# Fitting a minibinder to a DUF4145 helical surface

A cysteine sits near the start of one of the target's helices, with a leucine, a valine and a methionine nearby and two arginines farther along. This was the surface facing a 64-residue, three-helix minibinder. The target is a DUF4145 domain-containing protein from Bacillota.

Target sequence: MEKWINDIYGWDVEDDITIEQNETILPLAIFNGLQQNFQSICKQINASYEHNLYDCAAVMMRRLLEGLLIMVYQSNGIESEIKNKNGRHLTLDKIIKNAENNSELSLSVNTKNNMYKFKNLGNYSAHKIWYNTTKKDIEPLVFDYRVIIEELIYKSGLK

Starting binder: DDFFFFNFTEQEVKIFALEIFLNALRNGRLTEFDRRLIKYFKKNGHKKIVEEVRKEVEEIRKRR

The predicted pose of the binder on its target:
Amino acid sequence: MEKWINDIYGWDVEDDITIEQNETILPLAIFNGLQQNFQSICKQINASYEHNLYDCAAVMMRRLLEGLLIMVYQSNGIESEIKNKNGRHLTLDKIIKNAENNSELSLSVNTKNNMYKFKNLGNYSAHKIWYNTTKKDIEPLVFDYRVIIEELIYKSGLK
Amino acid sequence: DDFFFFNFTEQEVKIFALEIFLNALRNGRLTEFDRRLIKYFKKNGHKKIVEEVRKEVEEIRKRR
Repeated sequence: MEKWINDIYGWDVEDDITIEQNETILPLAIFNGLQQNFQSICKQINASYEHNLYDCAAVMMRRLLEGLLIMVYQSNGIESEIKNKNGRHLTLDKIIKNAENNSELSLSVNTKNNMYKFKNLGNYSAHKIWYNTTKKDIEPLVFDYRVIIEELIYKSGLK
Repeated sequence: DDFFFFNFTEQEVKIFALEIFLNALRNGRLTEFDRRLIKYFKKNGHKKIVEEVRKEVEEIRKRR
């Protein structure tokens, strides 16, 4: 039995820290009305960020961006461009590179120019021994992230 | 509790659990939000992963 884990569960639990609305990643208006799985991801992004779980927020931000971007390819009938021979999707880095120069997606110049900023966000699979995302790593990206996510929601046909 | 109802990948559970337990080690306490997340992971088939991460953080604590 892990004694220190039992000690943690026995500690006095603080109330959840409520973060002001202006510190959320994705305003409700962006994701309200989406399918439950997308609403849940957006809510988890906000909740993780609001509770100072920045690695958690980053990995979920990556998952949402990747999922929506794939759906834009699906909506335009060109998903095969981002699949390998085994039918698996390429990595997000490779998908972003394809999207930057892909006129068939009808992505804005802003999105094409700024998606690269997110290619390494939340990427813990190969290159990180320690997760070390801070608020300062996320804060500068929030505006661009909101704009990109909102566009991908629209261009994927979810709204 | 809408924000907890979706399928986390095993890697996501590891990342969440690791950050939660490292924060708890640093701060000497577990927040209510963190406790609910850990409970959710255990109830949804990730109990082994949570225990593995807990043991890893325990080893970090012992080295200090």

All structures and outcomes here were computed rather than measured, with each edit's effect inferred from a predicted complex. Each trial was built on the parent, the best design up to that point.

## Trial 1: F6→Q, F16→T, F21→Y

The prediction for F6→Q, F16→T and F21→Y was a large loss of binding. Binder F6, in the N-terminal loop, had lain against target S40, I41, M60 and R63, and F16, in helix 1, against target Q44, C56 and M60. F21 had only grazed the target. Replacing two interface rings with smaller polar groups probably removed too much hydrophobic surface, though the variant had no reliable pose to inspect.

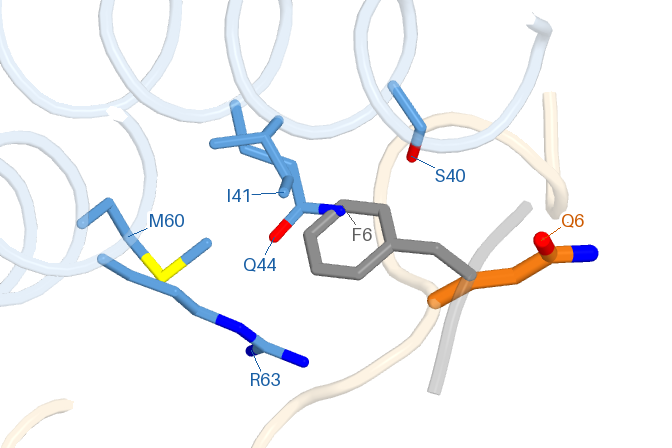
F6→Q near target S40, I41, M60 and R63, with the old side chain gray, the new one orange and target residues blue. Dashes in these pictures mark polar contacts in a single prediction; the text goes by what most predictions agree on, which may be fewer bonds.

## Trial 2: E32→D, R35→E

With E32→D and R35→E, modelled binding was far worse. These helix 2 residues had rested on target V13 and Y9, respectively. One edit shortened a side chain and the other reversed a charge near target E14 and D16. Repulsion was plausible, but the model could not place the variant with confidence.

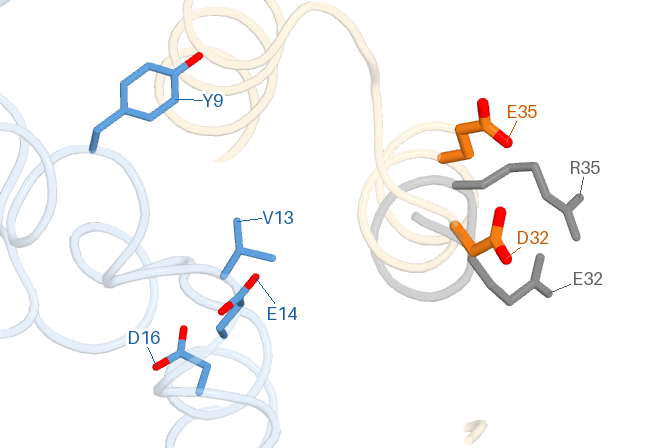
E32→D and R35→E near target Y9, V13, E14 and D16.

## Trial 3: Q11→R, I20→F

One would expect the Q11→R, I20→F variant to bind far more weakly than the parent. In helix 1, Q11 had made no consistent contact, while I20 had leaned on target L53. A rigid ring may have been too bulky there, but no dependable pose emerged to show which edit mattered.

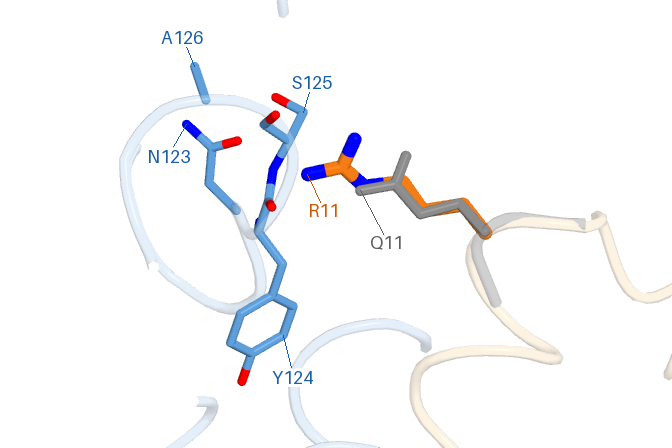
Q11→R near target N123, Y124, S125 and A126, with the variant superposed on the parent's pose.

## Trial 4: F16→M

F16→M improved predicted binding and became the parent. The ring had touched target Q44, C56 and M60, whereas methionine lay on C56 and V59. The binder resettled, bringing its F8 onto target V59 and its I20 onto target C56. A flexible hydrophobic chain probably let helix 1 seat more comfortably.

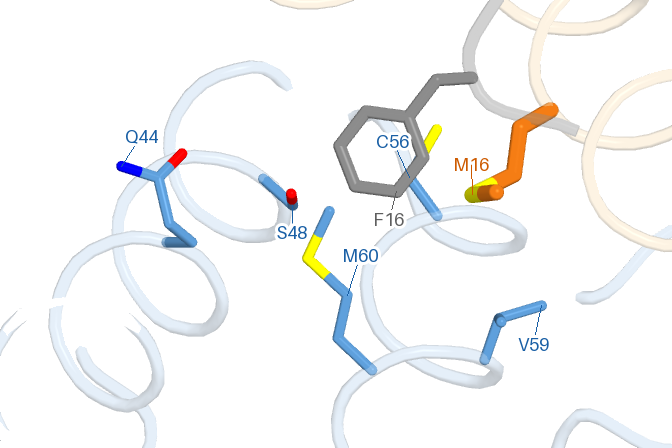
F16→M among target Q44, C56, V59 and M60.

## Trial 5: F8→D

The call on F8→D was a large predicted loss. This loop phenylalanine had covered target V59 and M60. Aspartate left both and formed a salt bridge with target R63, while binder N7 lost its backbone hydrogen bond to that arginine. The new ion pair apparently could not pay for the uncovered hydrophobic patch.

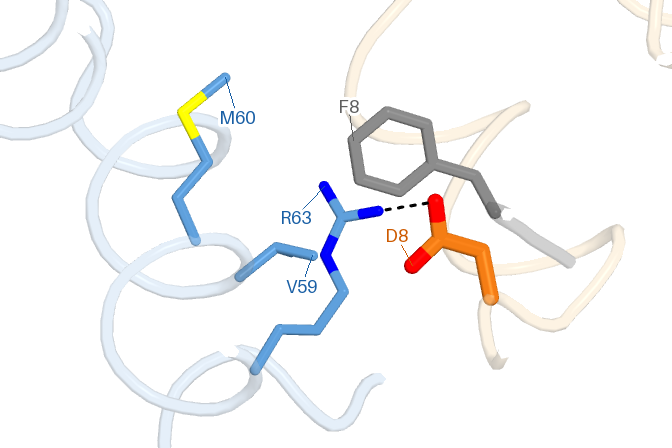
F8→D beside target V59, M60 and R63.

## Trial 6: E19→N, N23→K

The E19→N, N23→K variant bound less well in the model. Binder E19 had hydrogen-bonded to the backbone of target Y54, D55 and C56, close to the negative charge of D55. Asparagine removed that repulsion and kept the bonds to D55 and C56. One turn along helix 1, lysine reached the backbone of target H51 and lay against L53. These reasonable-looking contacts did not explain the loss.

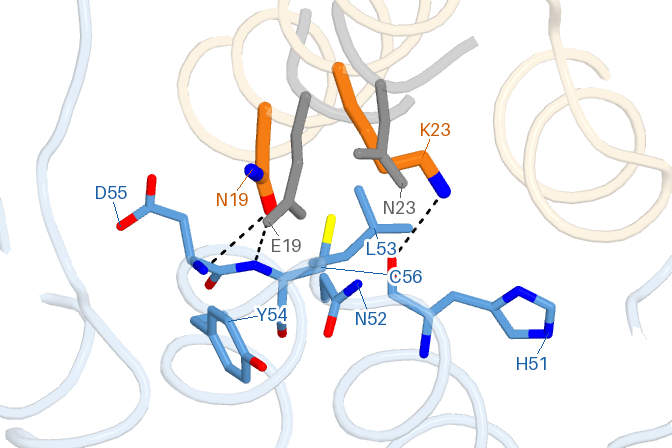
E19→N and N23→K along target H51 through C56.

## Trial 7: E19→N, F33→Y, D34→E

Together, E19→N, F33→Y and D34→E were expected to bind more tightly, and all three were carried forward. N19 again bonded to the target backbone without a charge clash. In helix 2, Y33 kept the ring's contacts with target A47, S48, H51 and L53 and added hydrogen bonds to Q44 and S48. The longer E34 reached target L53, and binder E12 gained a salt bridge to target R62.

Tyrosine suited a pocket offering both packing surface and polar partners, although no edit was isolated. Since E19→N had now appeared in both a loss and a gain, its own contribution remained open.

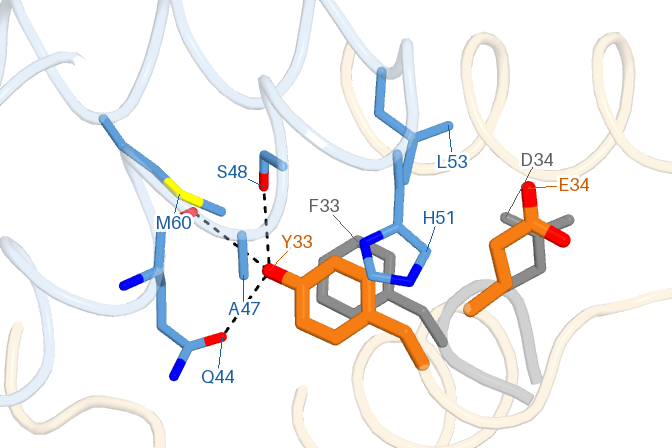
F33→Y and D34→E near target Q44, A47, S48, H51 and L53.

## Trial 8: I15→Y, E34→M

For I15→Y with E34→M, the result was poorer predicted binding. In helix 1, tyrosine kept isoleucine's contacts with target D55 and Y124, hydrogen-bonded to D55 and reached V59. M34 still touched target L53. However, binder E12 lost its salt bridge to target R62, which may have offset the additions.

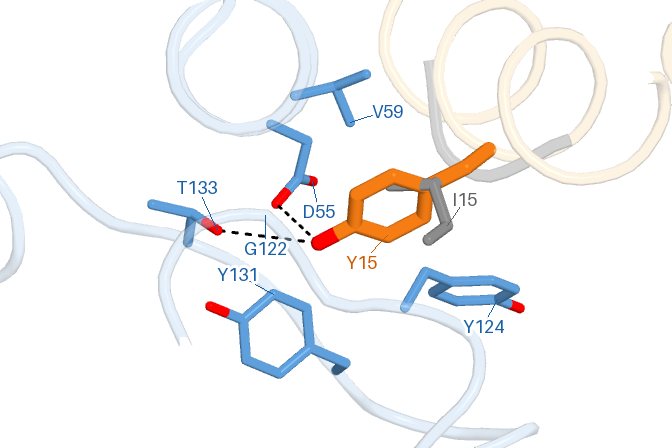
I15→Y near target D55, V59 and Y124.

## Trial 9: I15→H, R29→G

I15→H with R29→G was scored by the prediction as a large loss. Histidine hydrogen-bonded to target D55 and the backbone of Y131, but glycine gave up R29's contact with target E14. The binder shifted, and its E12 again lost the bridge to target R62. Glycine may also have loosened the loop between helices 1 and 2.

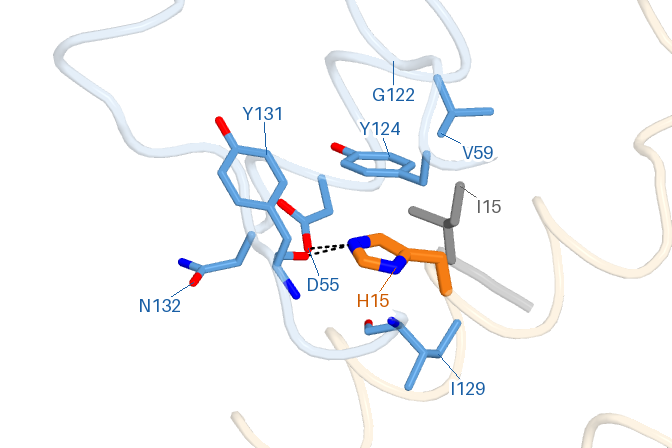
I15→H near target D55, Y124, I129 and Y131.

## Trial 10: F4→P, F5→G

With F4→P and F5→G, modelled binding improved, and this variant became the parent. F4 had lacked a regular partner, whereas proline settled on target N37 and S40. Glycine gave up F5's contact with N37. Binder F3 now reached target I41 and M60, and F6 reached target R63. Proline's constraint and glycine's freedom may together have reshaped the loop to present its remaining rings better.

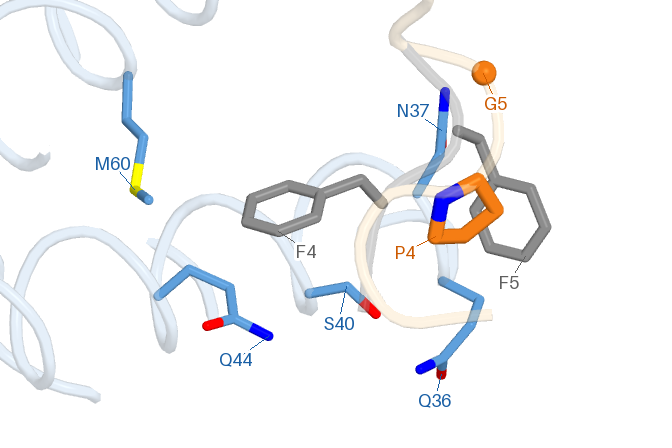
F4→P and F5→G near target Q36, N37 and S40.

## Trial 11: D2→N, N23→M, R35→Y

One would expect D2→N, N23→M and R35→Y to weaken binding. N2 made no lasting contact, M23 touched target L53 as asparagine had, and Y35 only brushed target V13. The clearer change was indirect: binder F3 left target I41 and M60, and P4 left target N37. Other binder residues moved onto M60, apparently without compensating.

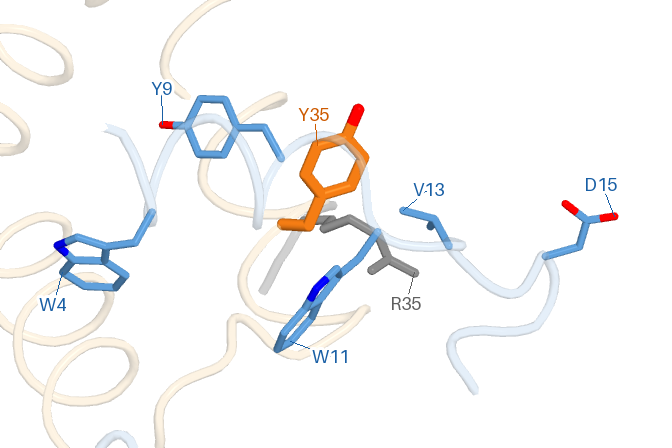
R35→Y near target Y9, W11 and V13.

## Trial 12: F8→W, R61→T

F8→W with R61→T gave much poorer predicted binding. Tryptophan kept the contacts with target V59 and R63 and spread onto I41 and M60, while binder F3 lost I41. Position 61, in helix 3, was marginal to the interface before and after. The larger ring may have competed with F3 for space.

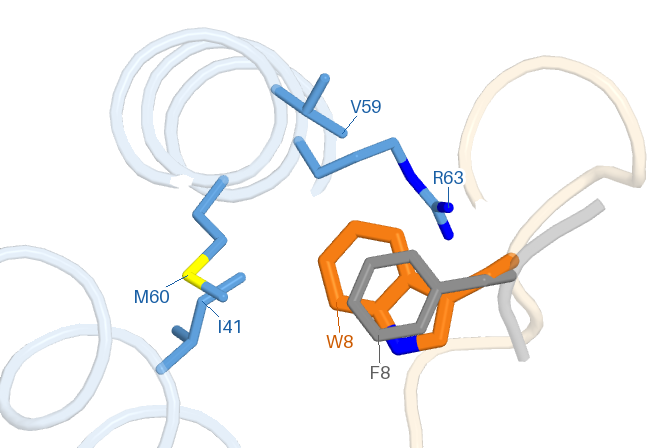
F8→W against target I41, V59, M60 and R63.

## Trial 13: F21→R, I38→K

The call on F21→R with I38→K was a large predicted loss. F21 had only skimmed target I5, and neither I38 nor the new side chains held a stable target contact. Yet binder F3 came off target I41 and M60. The two hydrophobic residues may have supported the binder's own fold, which charged replacements would disturb.

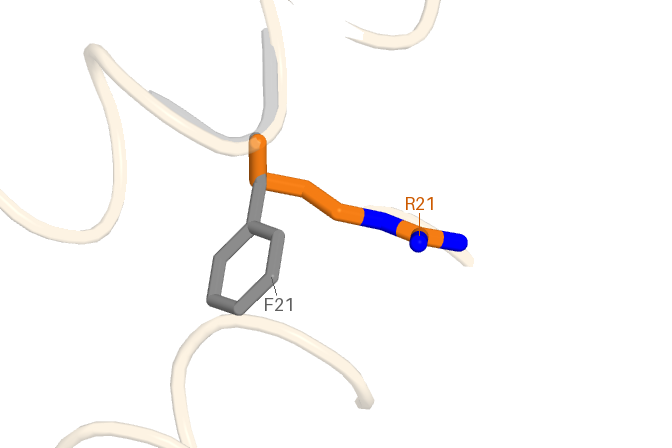
F21→R with the parent superposed on the new pose, and no target residue close enough to draw.

## Trial 14: N19→M, I20→L

The N19→M, I20→L variant bound far worse in the model. Leucine retained the contacts with target L53 and C56. Methionine, however, lost the hydrogen bonds that N19 had made in this parent to the backbone of target Y54, D55 and C56. Exposed backbone at a helix start favors a polar partner, so M19 was the likelier cause.

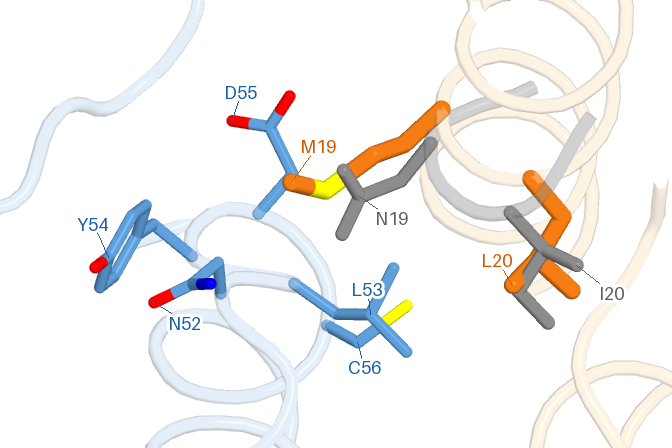
N19→M and I20→L beside target L53, Y54, D55 and C56.

## Trial 15: Y33→E

Y33→E would be expected to bind far more weakly than the parent. Glutamate touched only target A47 and H51, losing the hydrogen bonds to Q44 and S48 and the packing on L53. Binder F3 also left target I41 and M60. Polarity alone seemed insufficient in a pocket that had accommodated a ring.

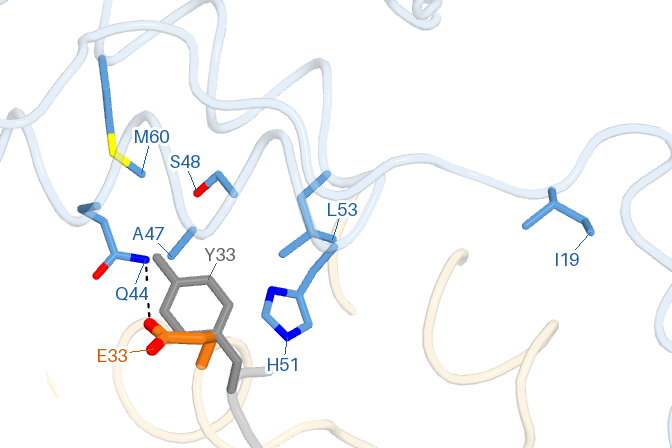
Y33→E among target Q44, A47, S48, H51 and L53.

## Trial 16: N7→Y

N7→Y reduced predicted binding. The backbone of this loop residue had hydrogen-bonded to target R63, which tyrosine scarcely reached, and binder P4 slipped off target S40. Since the bond came from the backbone, asparagine probably helped by favoring the loop shape that presented it.

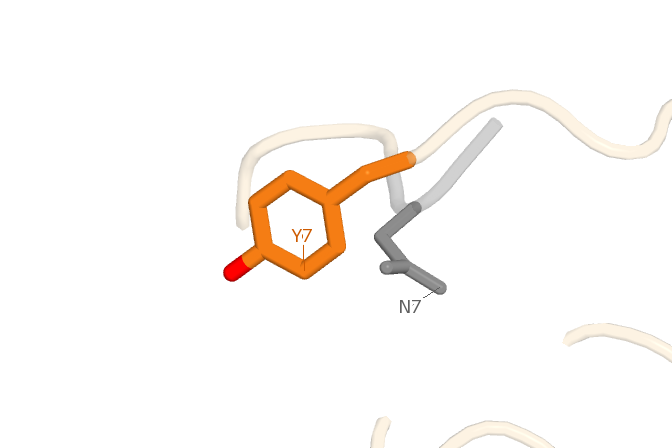
N7→Y, with no target residue close enough to draw.

## Trial 17: I15→V, K42→F

The prediction for I15→V with K42→F was a loss. Valine kept target D55 and touched Y124, while F42, in helix 2, found new contacts on target I8 and Y9. But the binder moved, its E12 losing target R62 and its N19 losing the bond to target Y54. Peripheral packing may have come at the expense of these central contacts.

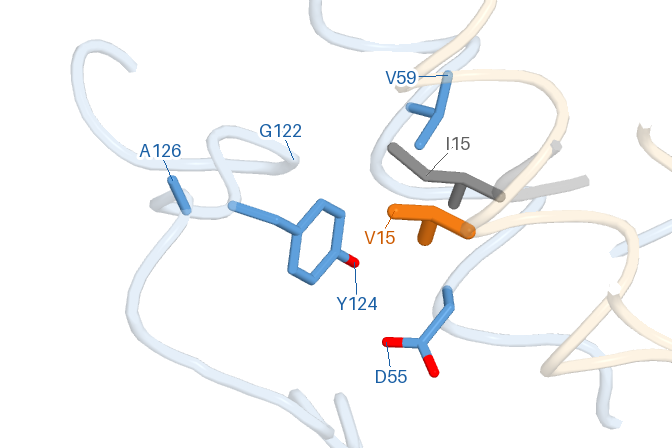
I15→V near target D55, V59 and Y124.

## Trial 18: F6→L, F21→Y, E34→M

With F6→L, F21→Y and E34→M, modelled binding was worse. F6 had spanned target N37, F38, I41 and R63, but leucine reached only I41, and binder F3 and P4 lost contacts too. Y21 stayed clear of the target, and M34 remained on target L53. The smaller side chain at position 6 was the most visible explanation, though it was not tested alone.

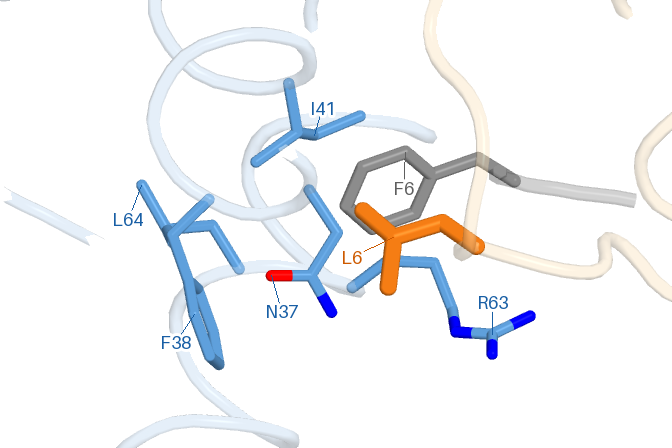
F6→L near target N37, F38, I41 and R63.

## The resulting design

The best design came from trial 10 and carried F4→P, F5→G, F16→M, E19→N, F33→Y and D34→E. It was predicted to bind far better than the start, with a confidently modelled interface.

Final binder: DDFPGFNFTEQEVKIMALNIFLNALRNGRLTEYERRLIKYFKKNGHKKIVEEVRKEVEEIRKRR

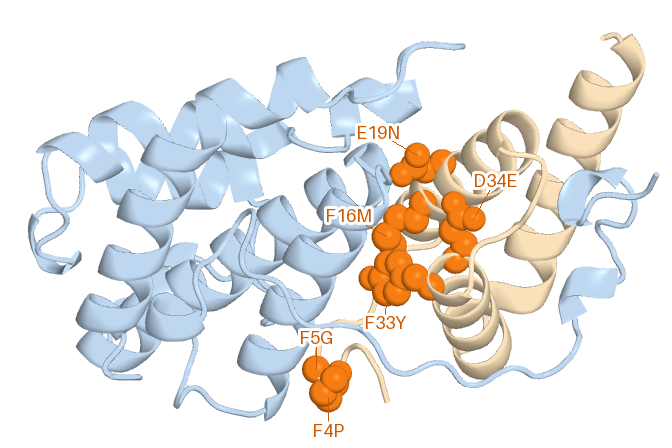
The final complex, with the target pale blue, the binder pale orange and the side chains that differ from the start as orange spheres.

## What this target wants

The predictions favor phenylalanines at binder positions 3, 6 and 8, covering target F38, I41, V59 and M60. They sit in a loop containing P4, G5 and N7, whose backbone bonds to target R63. On helix 1, the favored arrangement is acidic E12 facing target R62 and R63, flexible hydrophobic M16 over target C56 and V59, and polar N19 meeting the target backbone from Y54 to C56. Aliphatic I15 and I20 flank these. On helix 2, Y33 supplies both a ring for target A47, H51 and L53 and hydrogen bonds to target Q44 and S48.

The clearest things to avoid are acids replacing the rings at binder positions 8 and 33, and tyrosine at 7. Combined edits also argue, less firmly, against shrinking F6, enlarging F8, making position 19 nonpolar or putting charges at 21 and 38. New contacts often accompanied weaker predicted binding when established ones were lost, so the predictions favor edits that leave the loop and both contacting helices seated together.